# Antibody Fv designs against a Treponema helix-turn-helix domain-containing protein

Target (residues unprefixed): MAVQFFSSDEIAERANVSRSAVLKWACNNDVGFLGKGVRKTYVFTEEDYERFLKRPKPGKRAKTVDNS

Starting Fv (heavy chain H:, light chain L:, each numbered sequentially): VH: EVQLVQSGAEVKKPGESLKISCKGSGYTSTRYLIGWVRQMPGKGLEWMGIIYVGNGATRYSPSFQGQVTISADKSITTAYLQWSSLKASDTAMYYCARNPEDDGFELAYWGQGTLVTVSS VL: DIVMTQTPLSSPVTLGQPASISCRSSQSVLNSEGNNILSWLQQRPGQPPRLLIYKASNRFSGVPDRFSGSGAGTDFTLKISRVEAEDVGVYYCMQSDQFPQTFGGGTKVEIK

Backbone model:
Amino acid sequence: MAVQFFSSDEIAERANVSRSAVLKWACNNDVGFLGKGVRKTYVFTEEDYERFLKRPKPGKRAKTVDNS
Amino acid sequence: EVQLVQSGAEVKKPGESLKISCKGSGYTSTRYLIGWVRQMPGKGLEWMGIIYVGNGATRYSPSFQGQVTISADKSITTAYLQWSSLKASDTAMYYCARNPEDDGFELAYWGQGTLVTVSS
Amino acid sequence: DIVMTQTPLSSPVTLGQPASISCRSSQSVLNSEGNNILSWLQQRPGQPPRLLIYKASNRFSGVPDRFSGSGAGTDFTLKISRVEAEDVGVYYCMQSDQFPQTFGGGTKVEIK
Repeated sequence: MAVQFFSSDEIAERANVSRSAVLKWACNNDVGFLGKGVRKTYVFTEEDYERFLKRPKPGKRAKTVDNS
Repeated sequence: EVQLVQSGAEVKKPGESLKISCKGSGYTSTRYLIGWVRQMPGKGLEWMGIIYVGNGATRYSPSFQGQVTISADKSITTAYLQWSSLKASDTAMYYCARNPEDDGFELAYWGQGTLVTVSS
Repeated sequence: DIVMTQTPLSSPVTLGQPASISCRSSQSVLNSEGNNILSWLQQRPGQPPRLLIYKASNRFSGVPDRFSGSGAGTDFTLKISRVEAEDVGVYYCMQSDQFPQTFGGGTKVEIK
């Protein structure tokens, strides 16, 4: 199956979260990118999106019953 | 200087397969996009899709999804556009283009084009 | 998909006179960073497209200063201050803000 990529905005929409949350995660989680310095355009794969959904979320330690 | 050199013109018959290439020079990074654009004879430009060479991820226009395959070999700085079974309606000029280094997804550097002619 | 509409379809111009080309998008092409992700391309007869303007108003490297871009949101303009013979060709606007990326239908500039 071909590996499709998505923009940060598409990931934010798909996950129903802020773009800021997506960018904060992406910069620390080995997501492909274009650009230099602080101005990066991220290239998310479906695998990256799945990792994003399983991320630890701030301020809450929700039960992970669906992951086990 | 970023340059894209495409493979030569092709004359094919319907039902034949074809793989055309776009070789880049003047850069060493694999963190870039190669896009493919079709121009049918006498017509405008049509965006077909792009590949991020760093990880091989692609994005297709809905009009071309399932019709072509975009791929790349980052070890030789080359992207490909491929048909498994050509149609007469695939007769067109095909361009590759690369994004600018710091400008997201725009198409900045263009290849010279590859003319594909498909006729009985 | 974002539809890009160019006017006029053809622009015959006297040498040395200005030309102006309009591009309208069906949705805003303003990205979340505040940039209008709108490009202008030139295609001379028998040649590949060439980038002239990116992010609505920035001239690409090697592009003469007689080319300028303006606009925001959904309405954009390419101006050529003094048309020269080498400016003959078809001009396309292109948005790269959303996938699929889309082109305008083109505007043919020719000398009358």

All structures and effects on binding are computed predictions, not measurements.

## Design 1: H:alanine 57 to tyrosine

Predicted binding is far weaker than for the starting Fv, which remains the parent sequence. In CDR-H2, H:Ala57 lies against Val3 and Phe5; with tyrosine there, the complex cannot be modelled reliably. The site probably lacks room for a ring.

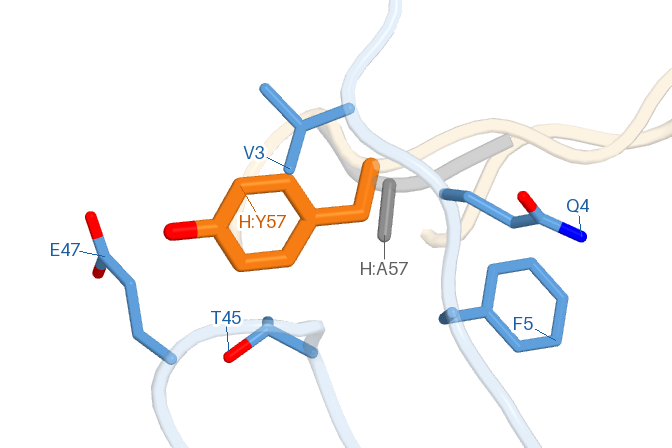
H:alanine 57 to tyrosine near Val3 and Phe5, with the old side chain gray, the new one orange and target residues blue. These views use one predicted model apiece and draw its polar contacts as dashes; the text counts only contacts that most of the models share.

## Design 2: H:asparagine 55 to histidine, H:threonine 58 to asparagine, L:serine 32 to threonine

Together these changes leave predicted binding about level. In CDR-H2, H:His55 settles against Val43 and Thr45, which asparagine only grazes, and hydrogen bonds to the Val43 backbone. H:Asn58 preserves the backbone pairing with Val3 and Phe5. In CDR-L1, L:Thr32 keeps a hydrogen bond to Arg19 and adds one to Asp9. H:Phe105 loses contact with Phe5, perhaps offsetting the gains. None is kept.

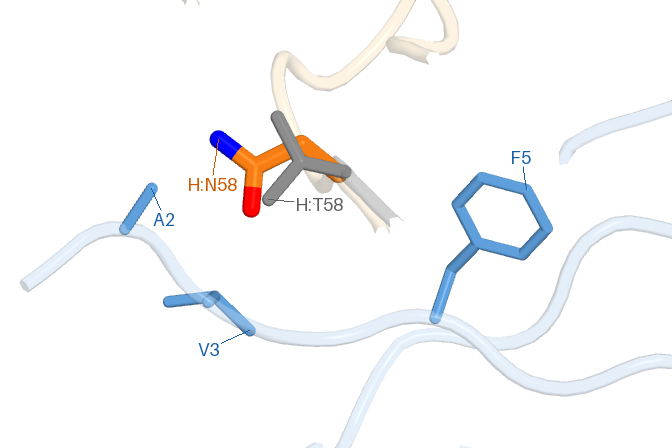
H:threonine 58 to asparagine beside Ala2, Val3 and Phe5.

## Design 3: H:arginine 31 to methionine

Predicted binding is essentially unchanged, and arginine stays. Either side chain at this CDR-H1 position rests on Phe33, suggesting that the contact uses nonpolar atoms more than charge.

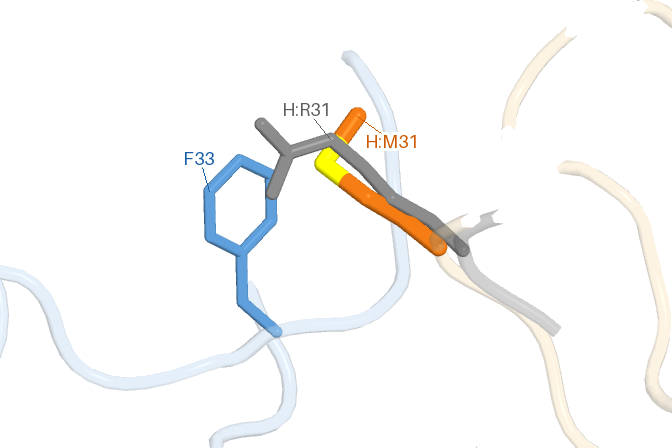
H:arginine 31 to methionine beside Phe33.

## Design 4: H:alanine 57 to valine, H:arginine 59 to isoleucine, L:phenylalanine 99 to asparagine

This combination gives far weaker predicted binding, with no dependable structure. In the parent sequence all three positions touch Phe5, and H:Arg59 in CDR-H2 also forms a salt bridge with Glu10. Crowding by valine, loss of that bridge or removal of the CDR-L3 ring could each contribute.

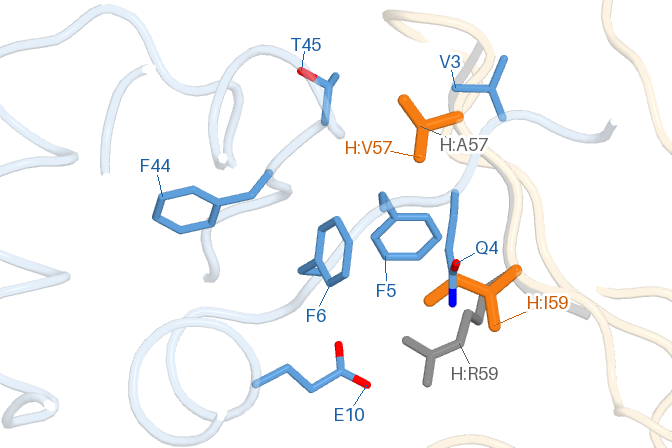
H:arginine 59 to isoleucine and H:alanine 57 to valine near Val3, Gln4, Phe5 and Glu10.

## Design 5: H:phenylalanine 105 to tryptophan

Predicted binding holds steady. The larger CDR-H3 ring meets the same partners: Phe5, Ser7, Leu34 and Thr41. L:Lys55 no longer sits near the similarly charged Arg39, without evident benefit. The parent sequence stands.

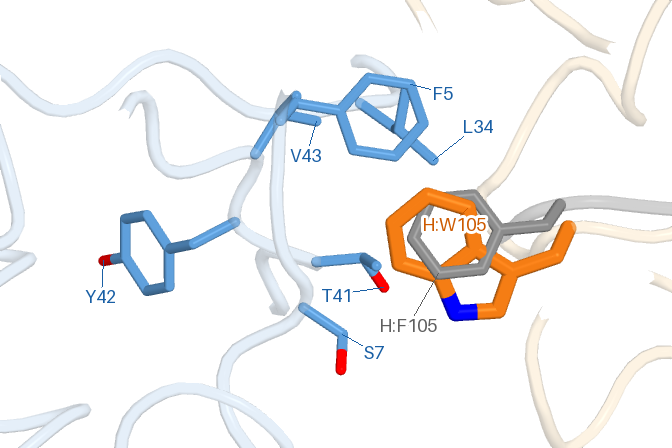
H:phenylalanine 105 to tryptophan among Phe5, Ser7, Leu34 and Thr41.

## Design 6: H:arginine 59 to histidine

This single change makes predicted binding far weaker and the binder's placement uncertain. Arginine lies along Gln4 and Phe5, hydrogen bonds to the Phe5 backbone and pairs with Glu10. Histidine, shorter and mostly neutral, probably cannot do all three.

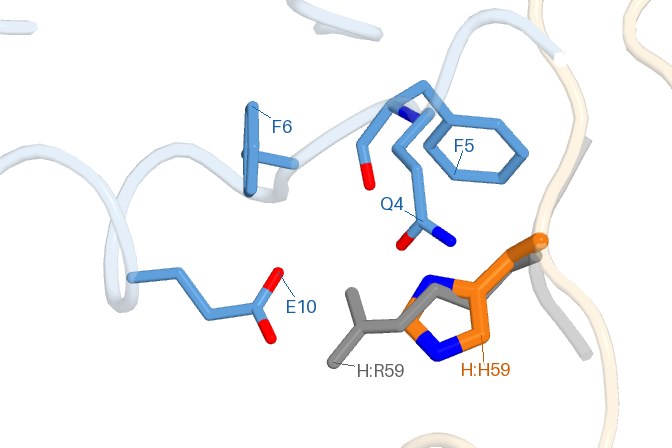
H:arginine 59 to histidine near Gln4, Phe5 and Glu10.

## Design 7: H:arginine 31 to histidine, H:leucine 33 to aspartate, L:phenylalanine 99 to isoleucine

Binding is predicted to be far weaker, and no trustworthy complex emerges. In the parent sequence, H:Arg31 touches Phe33, L:Phe99 touches Phe5, and H:Leu33 in CDR-H1 meets Phe5 and Leu34. Placing aspartate's charge against those last two hydrophobic residues is a plausible cause, though it is not tested alone.

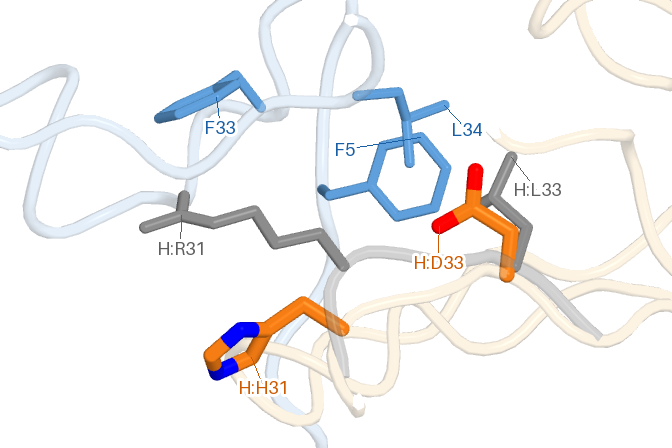
H:arginine 31 to histidine and H:leucine 33 to aspartate, laid onto the earlier design's pose, near Phe5, Phe33 and Leu34.

## Design 8: H:aspartate 103 to tyrosine

Predicted binding is stronger. The CDR-H3 aspartate has no stable target partner, whereas tyrosine lies against Arg39 and hydrogen bonds to it. A ring bearing a hydroxyl suits arginine's flat, polar end, which may explain the gain. The close approach between L:Lys55 and Arg39 also disappears. This design becomes the parent sequence.

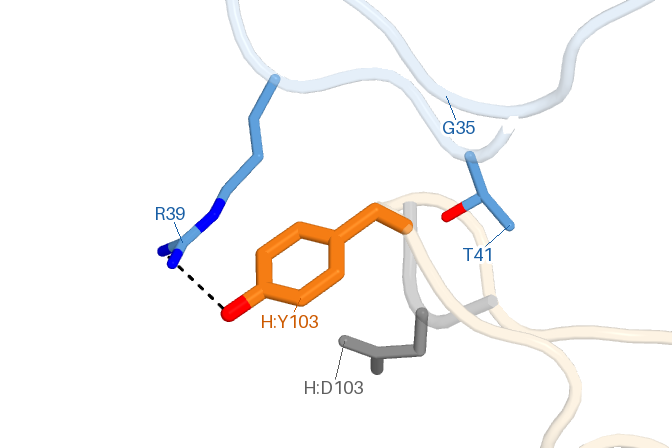
H:aspartate 103 to tyrosine near Gly35, Arg39 and Thr41.

## Design 9: H:phenylalanine 105 to tryptophan

With H:Tyr103 present, this change leaves predicted binding much the same. Tryptophan additionally reaches Val43, while H:Thr58 loses its hydrogen bond to the Val3 backbone. Phenylalanine stays.

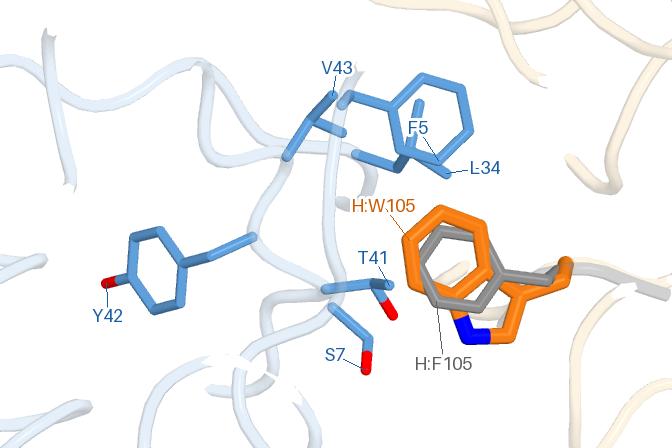
H:phenylalanine 105 to tryptophan near Phe5, Leu34, Thr41 and Val43.

## Design 10: L:glutamate 33 to lysine

Reversing this charge weakens predicted binding. The CDR-L1 glutamate forms a salt bridge with Arg19, which lysine presumably repels instead. Three CDR-H3 links also vanish: H:Glu101's salt bridge with Lys36, and the hydrogen bonds from H:Tyr103 to Arg39 and H:Gly104 to Thr41.

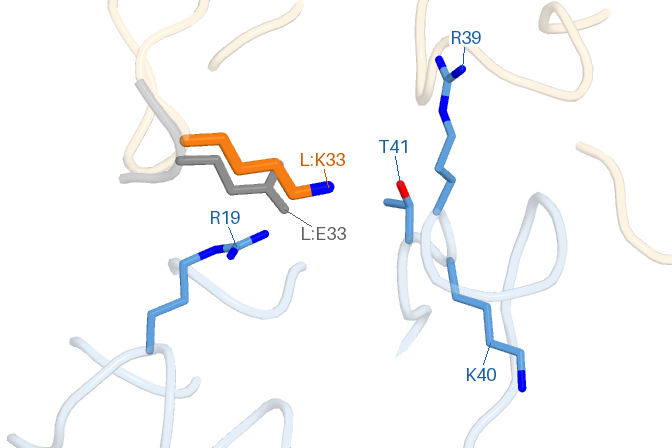
L:glutamate 33 to lysine near Arg19, Arg39 and Thr41.

## Design 11: L:glutamate 33 to aspartate

Predicted binding is comparable to that of the parent sequence, which is retained. The shorter acid gives up packing against Arg19 but keeps the salt bridge, suggesting that charge matters more than length. H:Thr58 loses its hydrogen bond to Val3 at no clear cost.

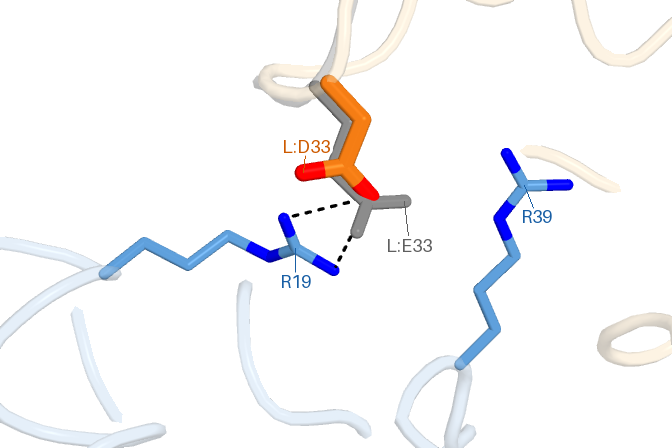
L:glutamate 33 to aspartate beside Arg19 and Arg39.

## Design 12: H:aspartate 102 to proline, H:glycine 104 to alanine, L:serine 32 to arginine

The result is far weaker predicted binding. H:Pro102 sits more closely against Gly35, but H:Ala104 lacks glycine's backbone hydrogen bond to Thr41. L:Arg32 trades hydrogen bonds with Asp9 and Arg19 for a salt bridge to Asp9, bringing positive charge against Arg19. Packing also loosens at Val3, Gln4 and Phe5. A distorted CDR-H3, charge repulsion or both may be responsible.

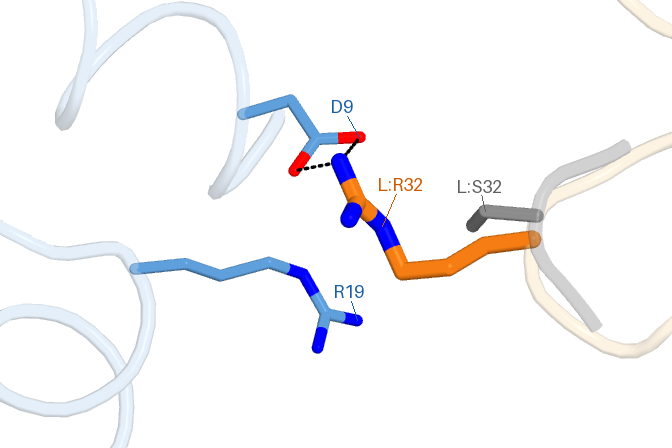
L:serine 32 to arginine near Asp9 and Arg19, with the old binder laid onto the new pose.

## Design 13: H:isoleucine 50 to valine

Trimming this CDR-H2 side chain strengthens predicted binding. Both residues touch Phe5, so the contacts do not explain the gain. H:Val50 joins H:Tyr103 in the parent sequence.

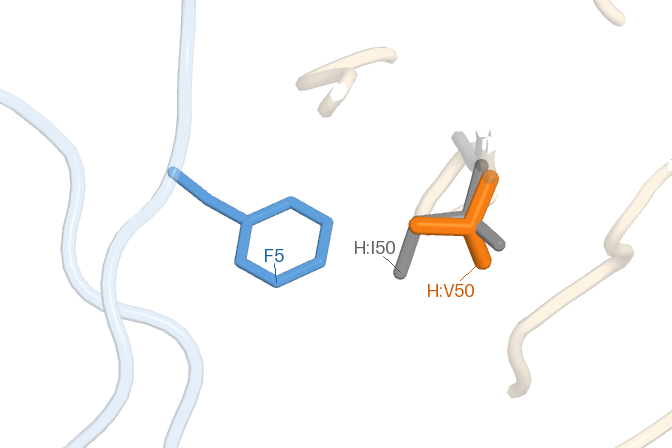
H:isoleucine 50 to valine beside Phe5.

## Design 14: H:phenylalanine 105 to tryptophan

No clear shift in predicted binding follows. Phenylalanine now touches only Ser7 and Thr41, and tryptophan adds Phe5, Leu34 and Val43. Broader contact alone appears insufficient, and the change is set aside.

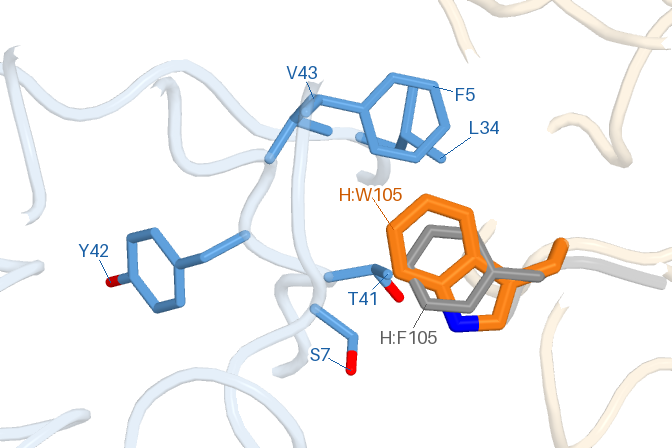
H:phenylalanine 105 to tryptophan among Phe5, Ser7, Leu34, Thr41 and Val43.

## Design 15: L:glutamate 33 to lysine

Predicted binding is weaker, as in design 10. Again the Arg19 salt bridge gives way to neighbouring positive charges, and H:Tyr103 loses its hydrogen bond to Arg39. The repeat supports a preference for an acid here.

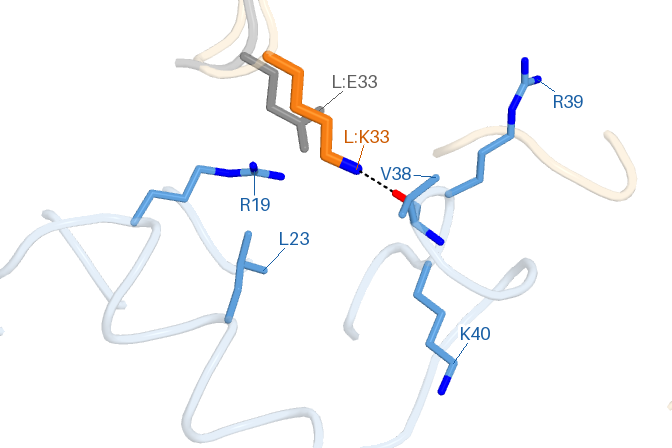
L:glutamate 33 to lysine near Arg19, Arg39 and Lys40.

## Design 16: H:glycine 54 to histidine, H:phenylalanine 105 to tryptophan, L:isoleucine 37 to alanine

Predicted binding comes out stronger, and all three changes enter the parent sequence. H:Trp105 makes the same contacts as in design 14, and H:Tyr103 now also reaches Lys40. The other two positions, in CDR-H2 and CDR-L1, make no lasting target contact before or after. Since tryptophan alone is neutral, one or both probably help indirectly, perhaps by letting the loops settle differently.

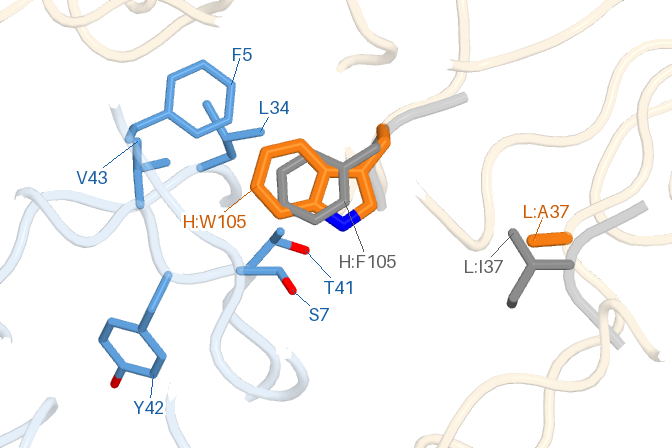
H:phenylalanine 105 to tryptophan and L:isoleucine 37 to alanine, shown with Phe5, Leu34, Thr41 and Val43.

## Design 17: L:aspartate 97 to leucine

Predicted binding stays about the same. Leucine removes a CDR-L3 negative charge near Asp9 but finds no target partner itself. H:Thr58 gains a hydrogen bond to the Val3 backbone, while L:Ser32 loses one to Arg19. The change is not kept.

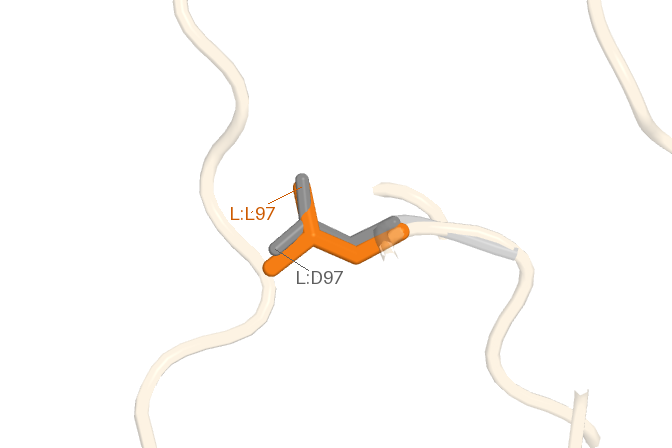
L:aspartate 97 to leucine, with no target residue close enough to draw.

## Final sequence

Design 16 is the best overall, with far stronger predicted binding than the start and a confidently modelled interface. It carries H:Val50, H:His54, H:Tyr103, H:Trp105 and L:Ala37.

Final Fv: VH: EVQLVQSGAEVKKPGESLKISCKGSGYTSTRYLIGWVRQMPGKGLEWMGVIYVHNGATRYSPSFQGQVTISADKSITTAYLQWSSLKASDTAMYYCARNPEDYGWELAYWGQGTLVTVSS VL: DIVMTQTPLSSPVTLGQPASISCRSSQSVLNSEGNNALSWLQQRPGQPPRLLIYKASNRFSGVPDRFSGSGAGTDFTLKISRVEAEDVGVYYCMQSDQFPQTFGGGTKVEIK

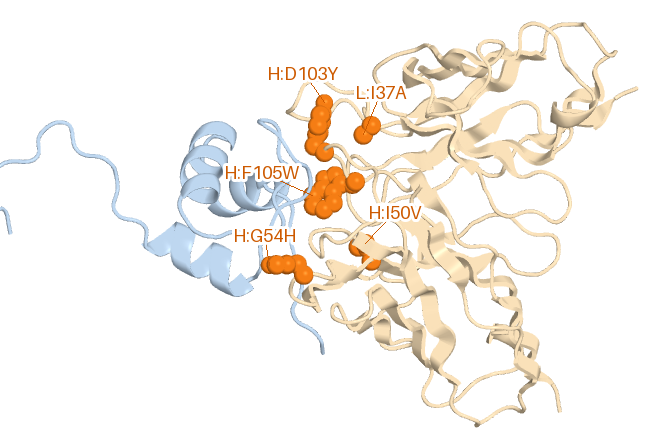
The final complex, with the target pale blue, the binder pale orange and side chains that differ from the start as orange spheres.

## What this target wants from a binder

The predictions favor a hydrophobic surround for Phe5 and Leu34, supplied by H:Leu33, H:Val50, L:Phe99 and an aromatic residue at H:105. H:Tyr52 covers Gly32 through Leu34 and Val43. Along Val3 to Phe5, they favor a small residue at H:57, backbone pairing at H:58, and arginine at H:59 reaching Glu10.

For the target's arginines, they favor tyrosine at H:103 against Arg39, and an acid at L:33 with a small hydroxyl side chain at L:32 facing Arg19.

They disfavor a bulky ring at H:57, histidine at H:59 and positive charge at L:33. Aspartate at H:33, arginine at L:32 and replacement of H:Gly104 also look risky, although that evidence comes only from combined changes.